The target is thioredoxin from Kickxellomycotina.

Target sequence: MRFSQRRLYSSKGGQVLEATEANFEKDVLESPVPTVVDFYADWCGPCKMLGPIIEKAVKKDARVNLAKVNVDENLTLASDYKITSLPTVVGFRNGEPVAAFVGMRPPAAVEEFIQSIATDTEK

Starting binder sequence: SDVYDKIFEALEKLGDENVFDEFYDKIAEQVAERGGGPEPKLTADNFPSDEELLKELEEFLREMEERKARQQ

Every structure and every effect on binding described here was predicted by computation, and none was measured.

## Variant 1: F8M, F20W, D21I

There was reason to expect that F8M, F20W and D21I together made binding much weaker. In the starting binder, F8 on helix 1 lay against the target's M49, P52 and I53, while F20 and D21 on helix 2 met the target's P107 and P106, respectively. The variant could not be placed reliably on the target. Trading one ring for a flexible chain and enlarging another may have spoiled the fit to this nonpolar surface. The starting design remained the running best.

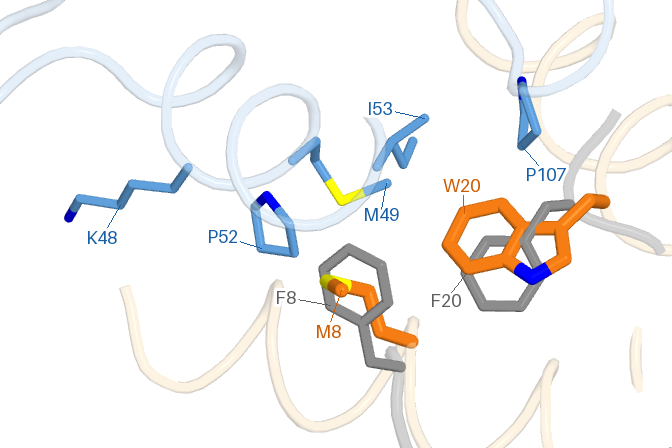
F20W and F8M overlaid on the earlier pose near target M49, P52, I53 and P107, with old side chains gray, new ones orange and target residues blue. Dashes in these pictures mark polar contacts in a single prediction; the discussion ignores those that don't recur across predictions.

## Variant 2: I7A, L42A, A44V

Predicted affinity after I7A, L42A and A44V was greatly reduced. Binder I7 had only grazed target M49, but L42 and A44, in the binder's loop, had made backbone-to-backbone hydrogen bonds with target M104 and L86, respectively. A44 also nestled against target W43 and C44. No dependable binding mode emerged. A branched valine might have crowded that close backbone approach, although the other changes could also have contributed.

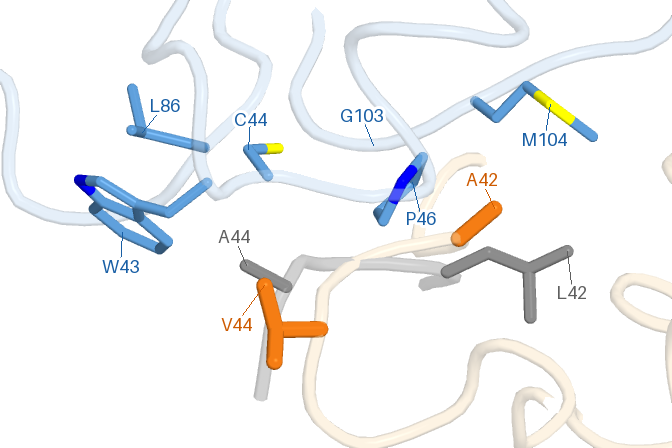
A44V and L42A beside target W43, C44, L86 and M104.

## Variant 3: F8Y, E17P, F47W

In the predictions, F8Y, E17P and F47W appeared to compromise binding severely. The binder's F47 had rested on target G45, P46, M49 and M104, whereas its E17 had no lasting contact. The variant's position was too uncertain to interpret. A hydroxyl at position 8 facing nonpolar target residues, or a proline restricting the loop at 17, might have been costly, but neither could be separated from the larger ring at 47.

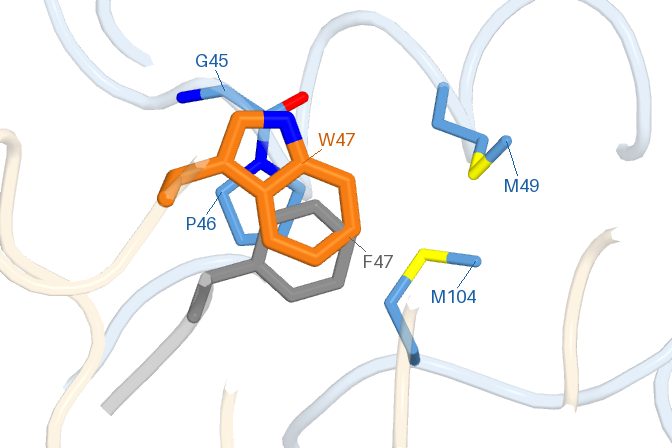
F47W with target G45, P46, M49 and M104.

## Variant 4: F20W, F47H

With F20W and F47H, modelled affinity sank far below the running best. The binder's F20 had touched target P107, and its F47 had covered the patch around target P46 and M49. No convincing complex formed with their replacements. Histidine is more polar than phenylalanine and may have suited that patch poorly. Tryptophan at 20 had now featured in two large losses, though never alone.

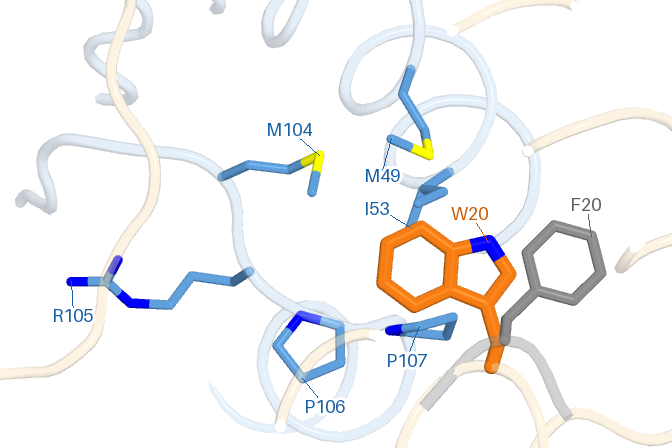
F20W near target M49, I53 and P107.

## Variant 5: Y24F, L42H, A44I

As for Y24F, L42H and A44I, the binder ended up with far worse predicted binding. Its Y24 had lain along target M104, R105 and P106 and hydrogen-bonded to the M104 backbone. Phenylalanine keeps the ring but lacks the hydroxyl, and the other changes altered both loop residues that paired with the target backbone. With no trustworthy placement to inspect, crowding by isoleucine at 44 was only one plausible cause.

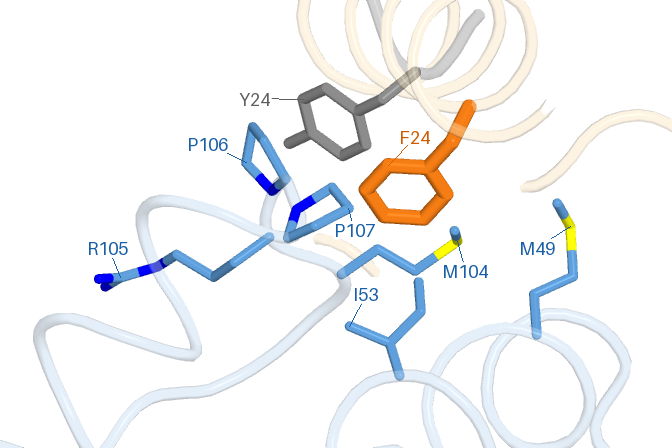
Y24F alongside target M104, R105 and P106.

## Variant 6: Y4F, K41Q, F47Y

The combination of Y4F, K41Q and F47Y was expected to make binding much weaker. Binder Y4 had leaned on target G45, K48 and M49, and binder K41 on target V102. The new contacts could not be assigned with confidence. Tyrosine at 47 would have brought a hydroxyl toward a largely nonpolar patch, which can be costly without a hydrogen-bond partner, but its share of the loss was unknown.

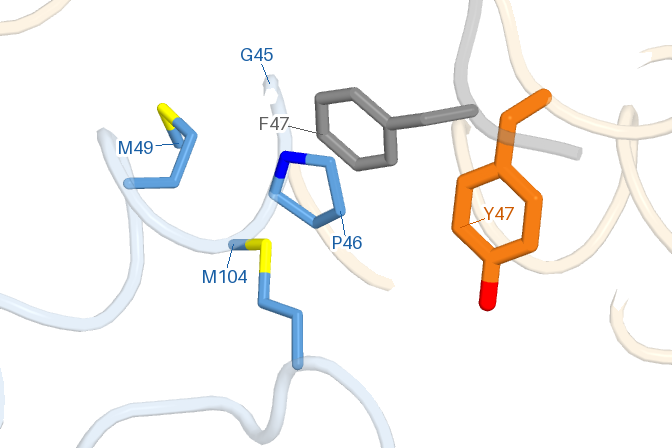
F47Y overlaid on the earlier pose, with target G45, P46, M49 and M104.

## Variant 7: Y4F, Y24L, F47W

Computed affinity after Y4F, Y24L and F47W was sharply reduced. The original aromatic residues had between them covered both the target's G45 to M49 stretch and its M104 to P106 segment, and the variant found no well-defined seat. Leucine at 24 offered neither a flat ring nor a hydroxyl, a possible liability that these simultaneous changes did not isolate.

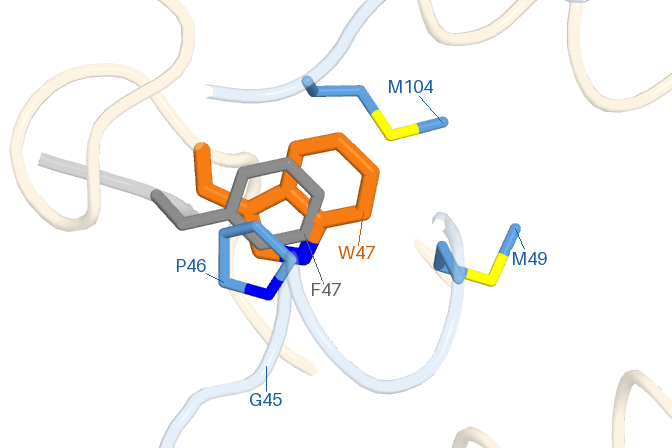
F47W facing target G45, P46, M49 and M104.

## Variant 8: F8D, L42V, F47L

In the modelling, F8D, L42V and F47L appeared to compromise binding badly. Here the binder sat differently on the target. Its D8 had no persistent contact, V42 touched target M49 instead of pairing with the M104 backbone, and L47 had moved to target I53 and P107. I would infer that a carboxylate was unwelcome on the hydrophobic surface F8 had covered, and that losing the ring at 47 may have helped the binder slip.

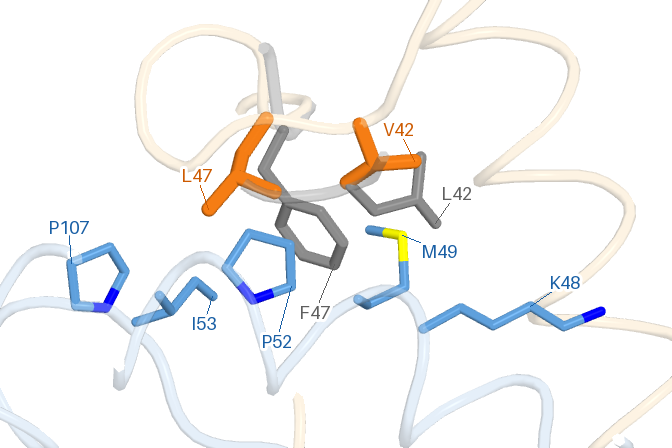
F47L and L42V near target M49, I53 and P107, with the old binder overlaid on the new pose.

## Variant 9: D21L, A44S

The D21L and A44S variant's predicted affinity fell far below the running best. Binder D21 had met target P106, and binder A44 had sat against target W43 and C44, but the variant yielded no reliable arrangement. Serine is only a little larger than alanine, so if position 44 was responsible, polarity may have mattered as well as size. Leucine at 21 also removed a charged group capable of hydrogen bonding.

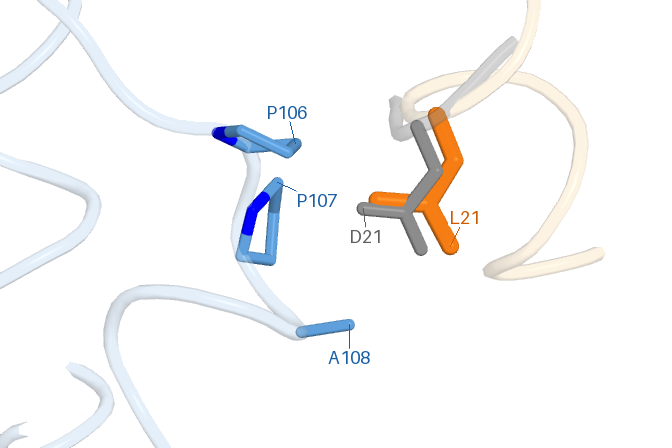
D21L overlaid on the earlier pose beside target P106, P107 and A108.

## Variant 10: D21S, Y24L, A44T

With D21S, Y24L and A44T, the binder ended up binding far worse in the prediction. The first two changes shortened side chains that had met the target around P106, while threonine added a branch where the binder's loop approached target W43, C44 and L86. Either disturbance might explain why no clear binding mode remained. The starting design was still the running best.

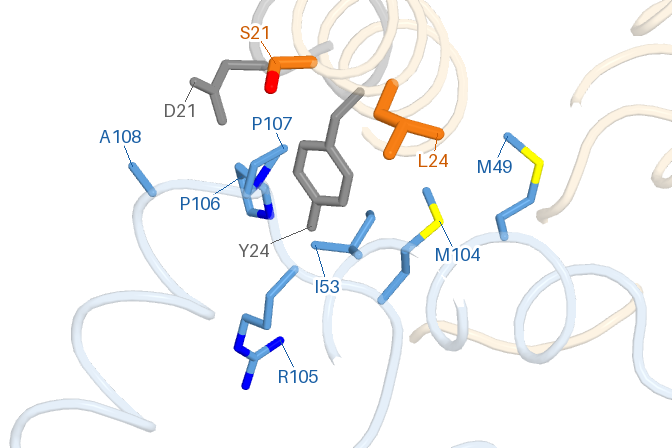
Y24L and D21S near target M104, R105, P106 and A108.

## Variant 11: F20M, F47W, E51K

There was reason to expect that F20M, F47W and E51K made binding stronger. Where binder F20 had reached only target P107, M20 also reached M49 and I53, perhaps because a flexible chain could settle where a rigid ring could not. Binder W47 kept the same target partners as F47, and binder A44 gained contact with target P46. Position 51, on binder helix 3, had no regular contact before or after.

No single change could be credited, but F47W had also appeared in variants 3 and 7, so those losses probably depended on its companions. All three changes were carried forward in the new running best.

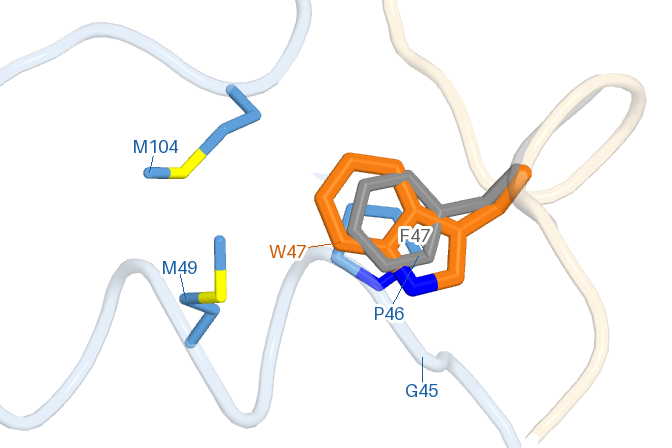
F47W against target G45, P46, M49 and M104.

## Variant 12: F8K, Y24H, L42S

Predicted affinity after F8K, Y24H and L42S was greatly reduced. In the running best, binder F8 lay on target M49 and P52, and binder L42 paired with the target M104 backbone. Binder Y24 still covered target M104 to P106, though without its earlier hydrogen bond. The variant could not be positioned with any certainty, plausibly because charged or smaller polar side chains had replaced so much hydrophobic surface. None was kept.

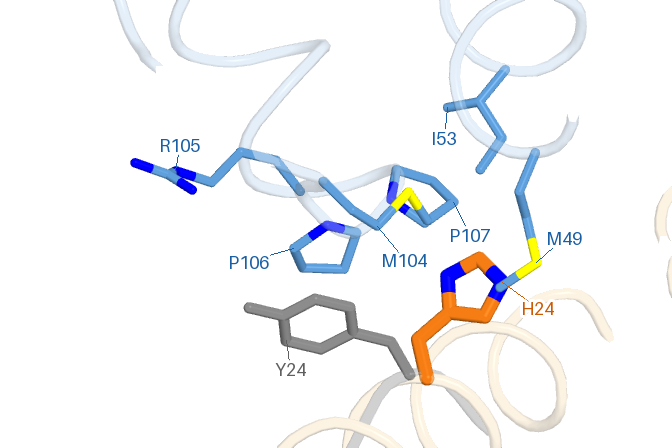
Y24H overlaid on the earlier pose, with target M104, R105 and P106.

## Variant 13: G35T, G37I

In the predictions, G35T and G37I appeared to boost binding. Neither binder position, 35 in helix 2 or 37 in the following loop, engaged the target consistently before or after, although binder I7 now settled against target M49. Replacing glycines may have stiffened the approach to the binding loop, but the contacts did not establish a cause. Both changes joined the running best.

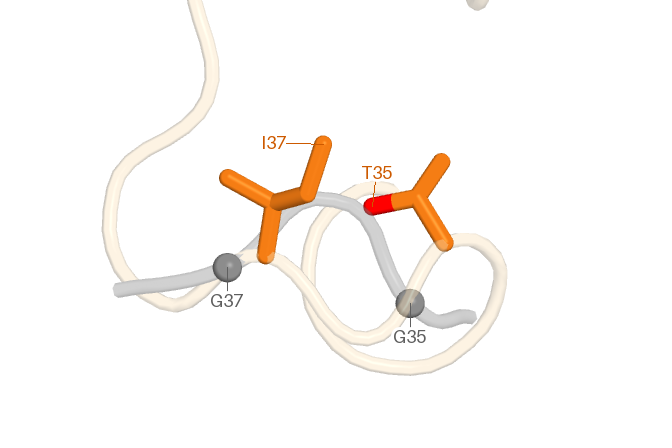
G35T and G37I, with no target residue near enough to draw.

## Variant 14: E12D, P38E, E66A

With E12D, P38E and A replacing E at 66 (E66A), modelled affinity stayed about level with the running best. These positions, in the binder's helix 1, loop and helix 3, had no lasting target contact with either their old or new side chains, consistent with the lack of effect. The changes were not kept.

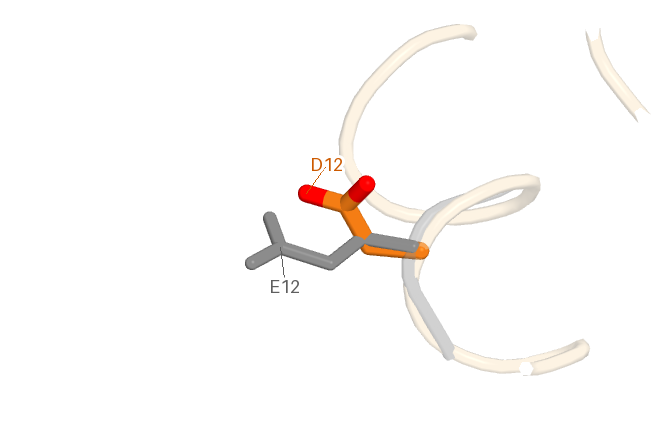
E12D, with no target residue close enough to show.

## Variant 15: N18K, E56L, R62P

As for N18K, E56L and R62P, the binder ended up with worse predicted binding. None of these positions engaged the target before or after, yet binder M20 and F23 both lost contact with target M49, while binder Y4 gained a hydrogen bond to the target G45 backbone. Proline at 62 may have disturbed helix 3 and indirectly shifted the binding face. The running best was unchanged.

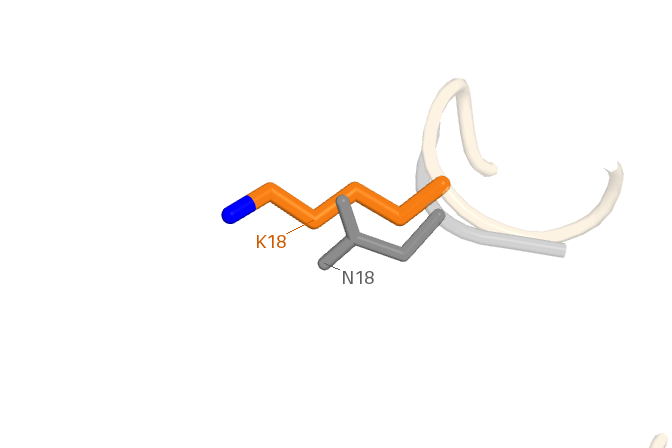
N18K, with no target residue within drawing distance.

## Variant 16: N18K, D25Y

N18K and D25Y were expected to leave binding neither appreciably stronger nor weaker. On binder helix 2, K18 stayed out of the interface, and Y25 just brushed target P106, which D25 had not engaged. Binder Y4 again hydrogen-bonded to target G45, and binder F8 regained target I53, but binder I7 lost target M49. These shifts may have offset one another. The result also suggested that N18K was not the main problem in variant 15. Neither change was kept.

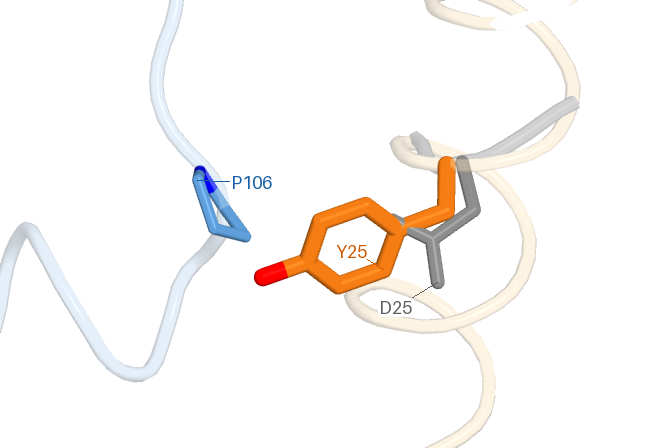
D25Y next to target P106.

## The final design

The best design overall was variant 13, carrying F20M, G35T, G37I, F47W and E51K. Its interface was modelled with confidence, and it was predicted to bind far better than the start.

Final binder sequence: SDVYDKIFEALEKLGDENVMDEFYDKIAEQVAERTGIPEPKLTADNWPSDKELLKELEEFLREMEERKARQQ

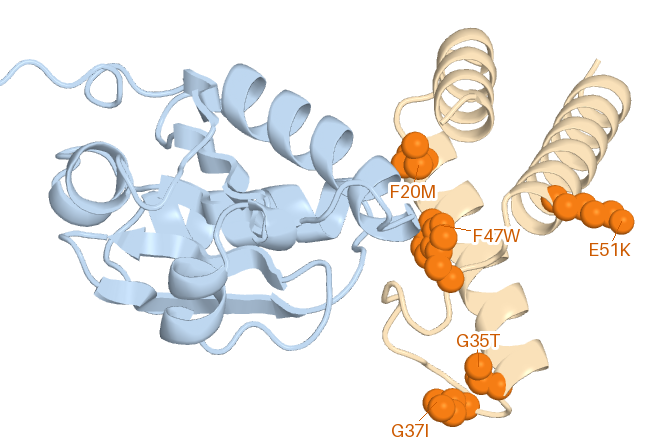
The whole final complex, with the target pale blue, the binder pale orange and side chains that differ from the start as orange spheres.

The predictions favored a hydrophobic enclosure around target M49, formed by binder Y4, I7, F8, M20, F23, I27 and W47. The preferred combination had phenylalanine at 8, a flexible methionine at 20 that also reached target I53 and P107, and a large aromatic at 47 over target G45, P46 and M104. Alongside it, the ring of binder Y24 covered target M104 to P106, and binder D21 met target P106 and hydrogen-bonded to the A108 backbone.

They also favored backbone pairing of binder L42 and A44 with target M104 and L86, with a small, nonpolar alanine at 44, and threonine and isoleucine in place of the glycines at 35 and 37. Because changes always came in groups, the cautions are inferences. The predictions argued against charge at binder position 8, tryptophan at 20, larger or polar residues at 44, histidine, tyrosine or leucine at 47, replacing D21, Y24 or L42, and proline within helix 3.